Recognition of a Papain-Family Peptidase Domain by a Minibinder

Target, a peptidase C1A papain C-terminal domain-containing protein from rosids: SNTQSSDYLAATISGYETIPSNDEEALLKAVSQQPVSTVIDGSGYVFKYYSGGVFDGECGTEMSHAVAIVGYGINEEGTKYWLVKNSWGESWGENGYMRIKRDVDAPEGMCGLARLAFYPLA

Starting binder, 80 residues: MKNLVPLEILDISMKKVKNEKGEEVYELTIIELYYDPDEKKYYVVTSRIPLEHFEGGVIELSDPKYKDYVTLEEVDVNLR

The site includes the target's strand from S14 to T18, nonpolar side chains such as I13, V39, L116, F118 and P120, and the polar S37 and K85. The binder meets it with strands, loops and a helix. All structures and binding effects here come from computation rather than experiment. Each trial mutates the parent, the best binder so far.

1. I12->V and V58->R change a first-strand residue resting on target A66 and F118 and a loop residue grazing target Y16, E17 and L121. Predicted binding is stronger, and this becomes the parent. In a shifted pose, V12 sits against target A66 and V67, while R58 lies on target L121 and forms a salt bridge with E17. Charge pairing plausibly helps, although neither mutation is tested alone.

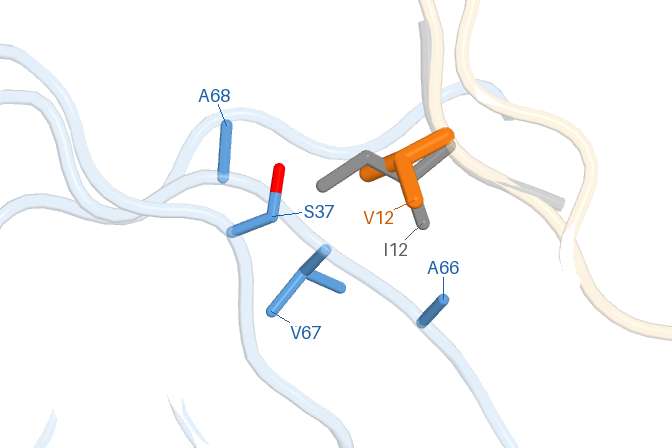
I12->V near target S37, A66, V67 and A68, with the old side chain gray, the new one orange and target residues blue. Dashes in these pictures mark polar contacts in a single prediction; a bond that most other predictions lack is treated as absent in the text.

2. S13->M and M14->L alter the first strand, where S13 brushes target A66 and M14 contacts target V39, S64, H65 and A66. Computed binding goes down sharply. The pose shifts, M13 finds no steady partner, and L14 moves to target M63 and L116. Branched leucine may fit poorly where flexible methionine lay, but either mutation could be responsible.

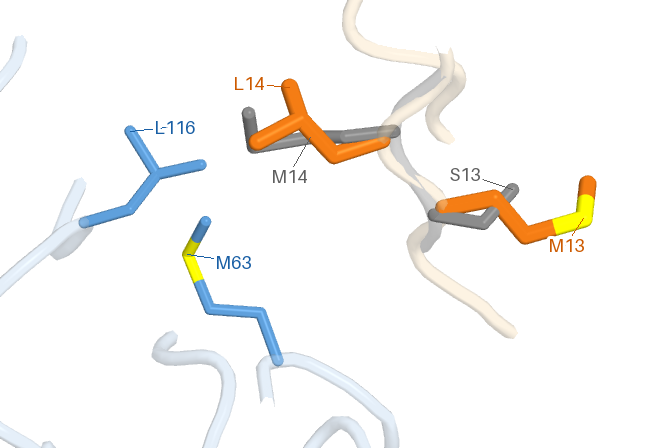
M14->L and S13->M with target M63 and L116, the old binder overlaid on the new pose.

3. I59->F and D68->H affect loops: I59 makes a backbone hydrogen bond with target Y16, and D68 has no lasting target contact. The result is a much poorer predicted binder. F59 keeps the bond and adds packing on Y16, H68 remains unengaged, and binder F54 loses target L116. These contacts do little to explain so large a decline.

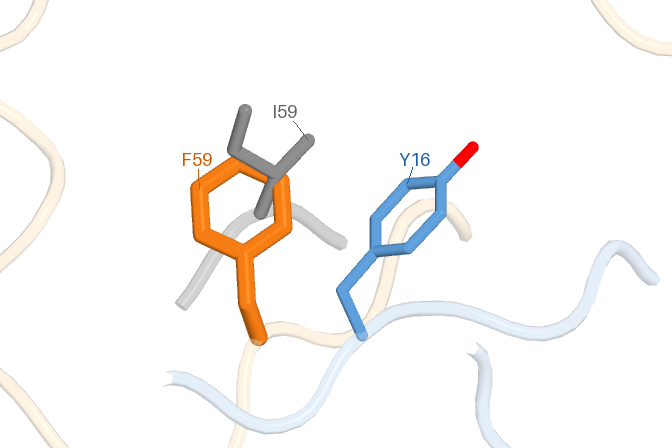
I59->F beside target Y16.

4. E60->N removes a charge from a loop residue that only skims target S14. The mutation is predicted to be deleterious. N60 skims the same residue, so direct contacts offer no explanation.

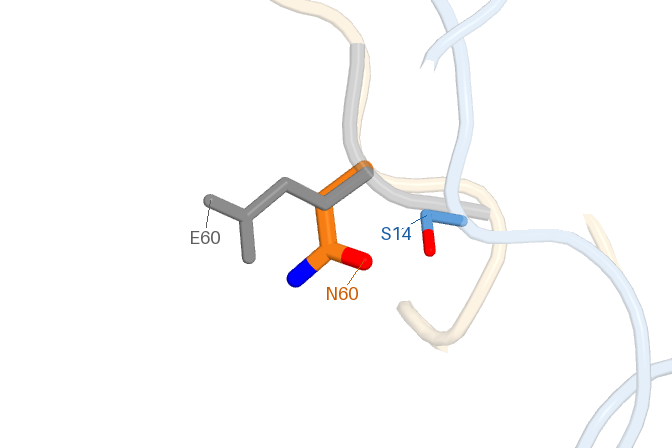
E60->N beside target S14.

5. L10->E and K67->M replace a first-strand residue lightly touching target K85 and a loop residue lightly touching target N2 and L9. Predicted binding is far weaker. M67 settles on target S5 and L9, with a backbone hydrogen bond to S5, but E10 forms no salt bridge with K85. The pose shifts and binder R58 loses its packing on target E17, suggesting that the new contacts come at a cost elsewhere.

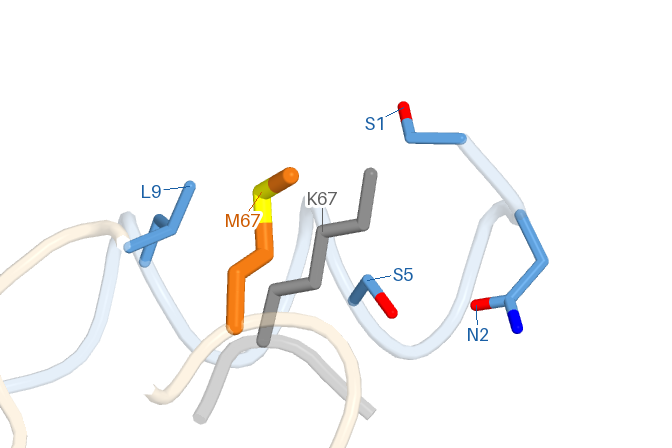
K67->M near target S1, N2, S5 and L9.

6. E8->P changes a first-strand residue in marginal contact with target K85. Computed binding goes down. P8 holds no steady target contact. Proline removes both a backbone NH and a negative charge near the lysine, and either loss could matter.

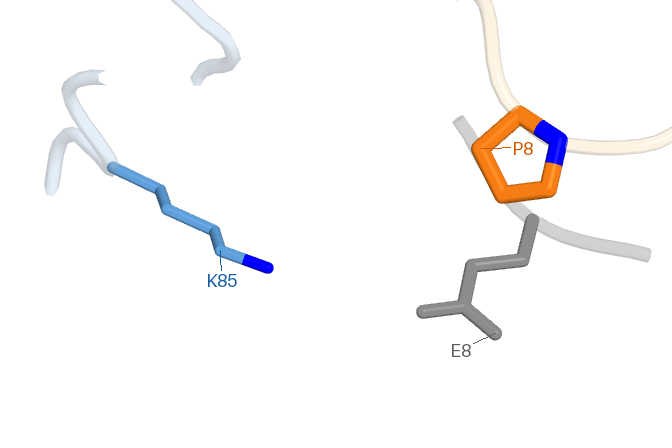
E8->P near target K85.

7. I9->N puts an amide in the first strand, where isoleucine lies against target P35, V36 and A68 and hydrogen-bonds through its backbone to K85. The variant is a better predicted binder and becomes the parent. N9 retains that bond and adds one to target S37. The serine hydroxyl probably makes this otherwise nonpolar spot suitable for a small polar side chain.

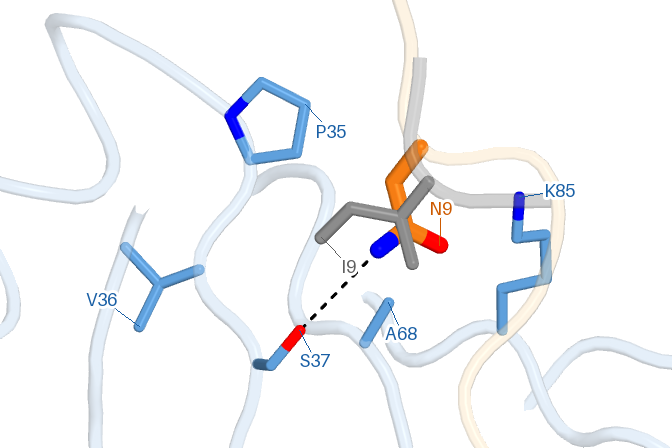
I9->N among target P35, V36, S37, A68 and K85.

8. L4->N and Y26->W change a loop residue grazing target T12, I13 and A122 and a second-strand residue resting on target S64. The pair is predicted to be strongly deleterious. W26 stays on S64, while N4 only brushes A122. Binder N9 loses its bond to target S37, and binder P6 leaves target A122, so a disturbed first strand may be the cause.

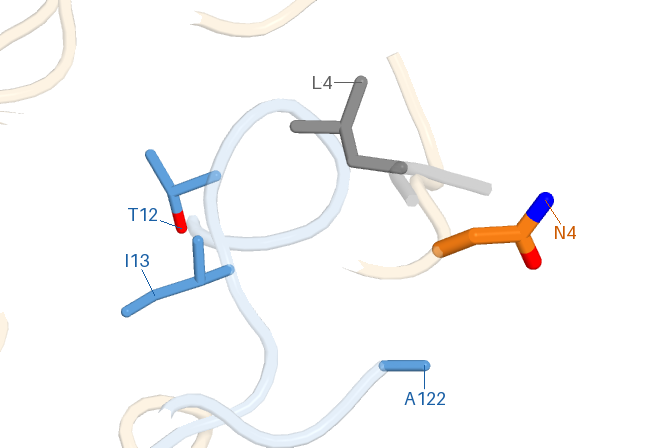
L4->N near target T12, I13 and A122.

9. L10->K introduces a positive charge where the binder backbone hydrogen-bonds to target K85. Computed binding falls steeply. K10 lacks that bond and merely grazes target P120; the pose shifts, and binder N9 parts from target S37. Repulsion from K85 is possible, but since glutamate also appears here in a losing variant, loss of leucine itself may matter more.

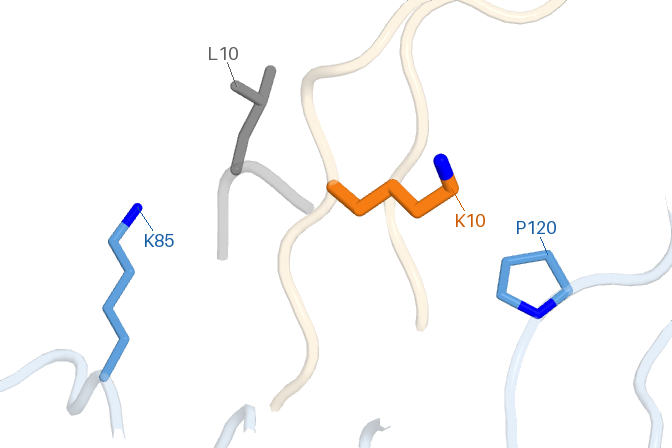
L10->K with target K85 and P120.

10. D11->N and M14->R return to the first strand, where D11 lightly touches target K85 and S87, and M14 covers target V39, S64 and H65. Predicted binding is much weaker. N11 has no steady partner, R14 contacts only target M63, and the shifted pose breaks binder N9's bonds to target S37 and K85. As in trial 2, methionine's replacement leaves its patch, though again a second mutation clouds the cause.

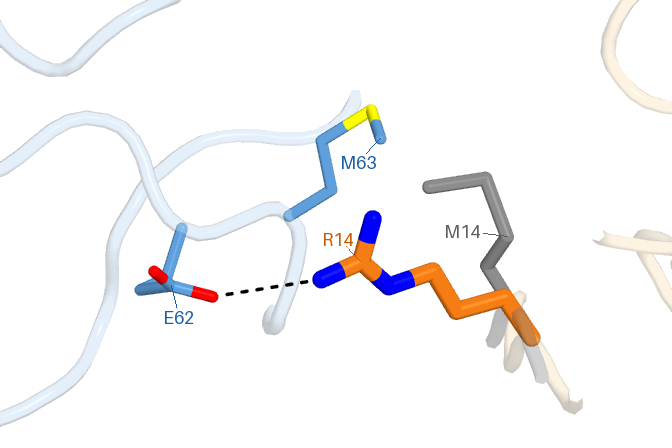
M14->R near target E62 and M63, the old binder overlaid on the new pose.

11. L10->F and D11->E enlarge neighbors, the first backbone-bonded to target K85 and the second just reaching target K85 and S87. This is a far poorer predicted binder. F10 packs against target S37, F118 and P120, while E11 makes no lasting contact. The pose shifts and binder N9 loses its hydrogen bonds, suggesting that the ring is accommodated by displacing the strand.

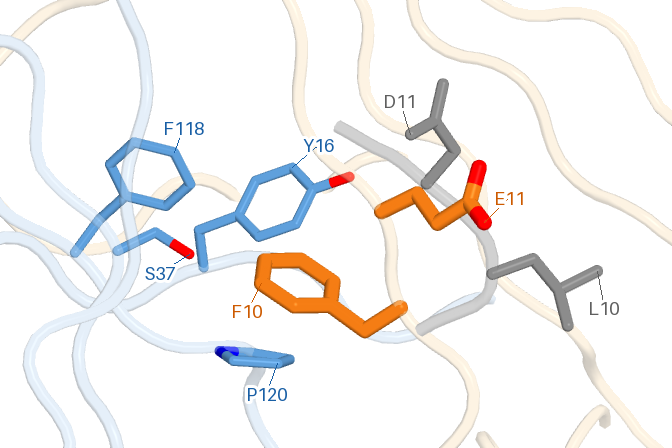
L10->F and D11->E with target Y16, S37, F118 and P120, the old binder overlaid on the new pose.

12. S47->N and L51->F enlarge a third-strand residue hydrogen-bonded to target Y16 and a helix residue lying on target L116. Computed binding drops markedly. Both keep their partners, yet the pose shifts, separating binder P6 from target P120 and A122, and binder N9 from target S37. The extra bulk may prevent the whole surface from seating at once.

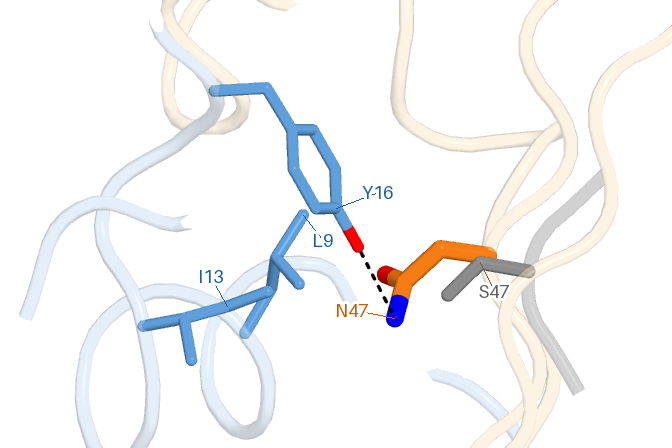
S47->N near target L9, I13 and Y16, the old binder overlaid on the new pose.

13. Y34->F removes the hydroxyl from a second-strand ring resting on target I13. The mutation is predicted to be neutral, and the parent is retained. F34 keeps I13 and adds target P120, while binder P6 loses P120 and A122, and binder E32 its hydrogen bond to target Y16. Gains and losses appear to cancel.

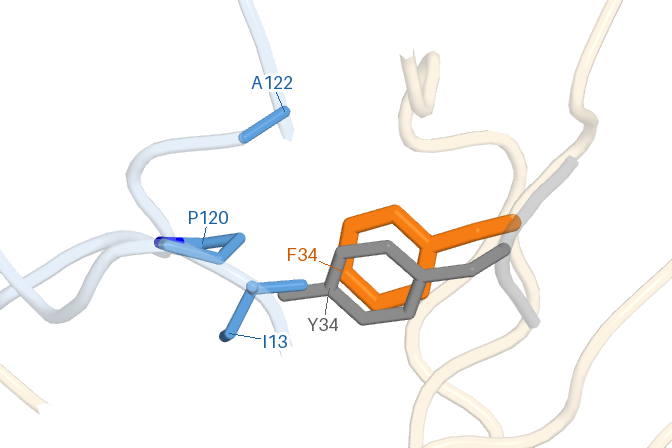
Y34->F with target I13, P120 and A122.

14. L51->K and L61->G replace the helix leucine on target L116 and a loop leucine that covers target I13, G15 and Y16 and pairs its backbone with S14. Predicted binding is weaker. The binder adopts a different pose, with K51 unengaged and G61 keeping only the backbone bond. Lost nonpolar packing is the likely reason, though neither mutation is isolated.

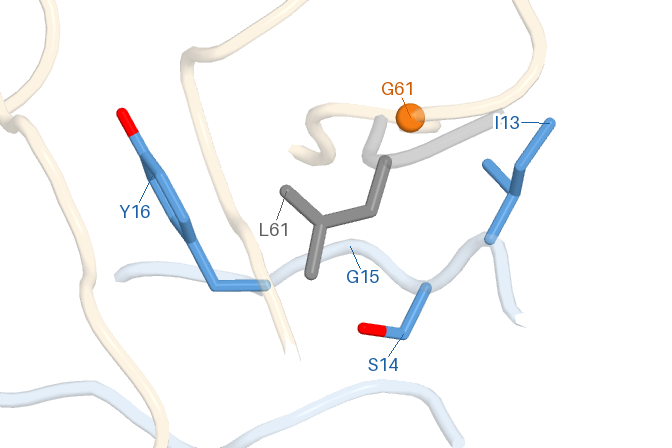
L61->G near target I13, S14, G15 and Y16.

15. P6->V changes a first-strand proline nestled against target P120 and A122. Computed binding goes down. V6 keeps only P120, and binder N9 loses its bond to target S37. In this parent, proline may help position the strand.

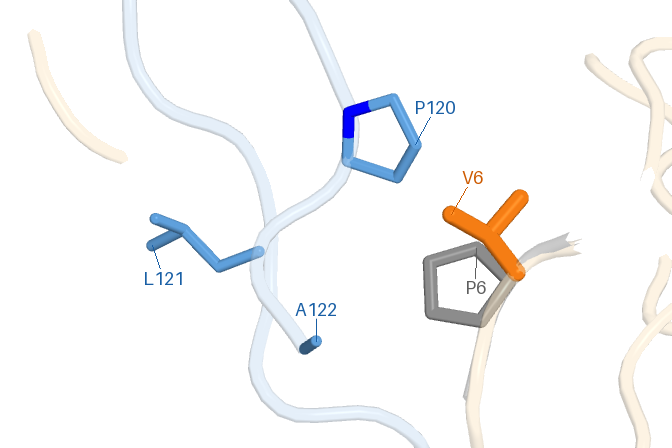
P6->V beside target P120, L121 and A122.

16. P6->V, Y34->F, L51->M and L72->I come together. In the parent, P6 contacts target P120 and A122, Y34 target I13, and L51 target L116, while L72, in the fourth strand, grazes target T12. The combination is predicted to be beneficial and is kept. On the target, V6 now meets Q34 and P120, F34 meets I13 and P120, M51 spans V39, M63 and L116, and I72 rests on Y8 and A11. Binder E8 also gains a salt bridge with target K85. Since P6->V alone lowers predicted binding and Y34->F leaves it about level, the gain probably comes from the wider packing of M51 or I72, or from the mutations acting jointly.

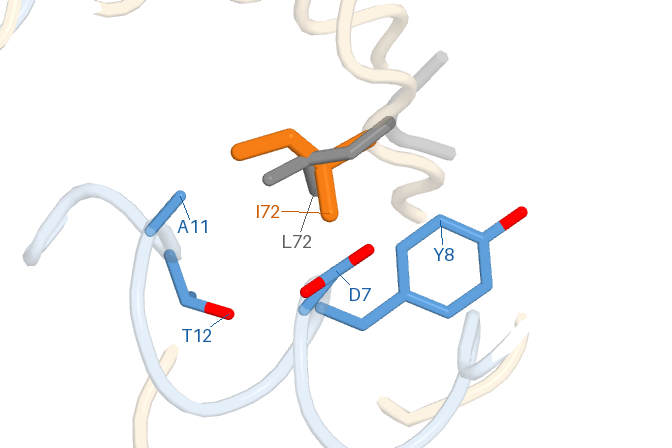
L72->I near target D7, Y8, A11 and T12.

The best design carries the mutations of trials 1, 7 and 16, with a confidently modelled interface and far stronger predicted binding than the start: MKNLVVLENLDVSMKKVKNEKGEEVYELTIIELFYDPDEKKYYVVTSRIPMEHFEGGRIELSDPKYKDYVTIEEVDVNLR

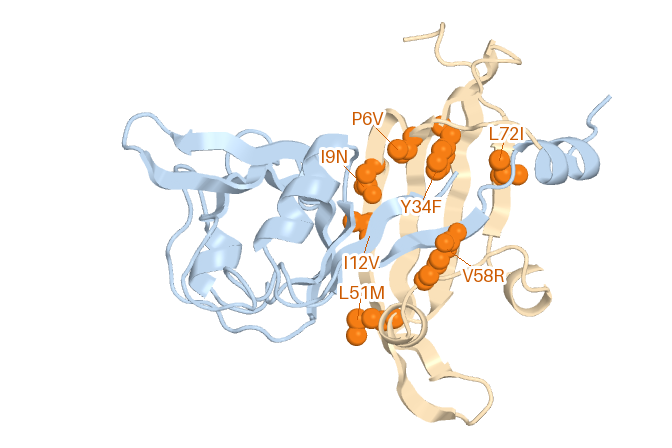
The final complex, with the target pale blue, the binder pale orange and side chains that differ from the start as orange spheres.

The predictions favor a binder whose first strand stays seated: asparagine at 9 for target S37, leucine at 10 with its backbone bonded to target K85, and glutamate at 8 near the same lysine. Valine at 12 against target A66 to A68 and arginine at 58 beside target E17 are favored as a pair.

The rest is mostly nonpolar fit. Binder M14 and M51 cover target V39 and M63; binder I30 and F54 cover target Y16 and F118; binder F34 and L61 cover target I13; and binder I72 meets target Y8 and A11. Binder S47 hydrogen-bonds to target Y16, and the backbone at 59 and 61 pairs with target Y16 and S14.

The predictions disfavor proline at 8, lysine at 10, asparagine at 60, and valine at 6 on its own. Less certainly, because the mutations come in pairs, they argue against replacing M14, enlarging 47 or 59, placing a ring or charge at 51, or stripping the side chain from 61. Added contacts tend not to pay when they come with the loss of those along the first strand.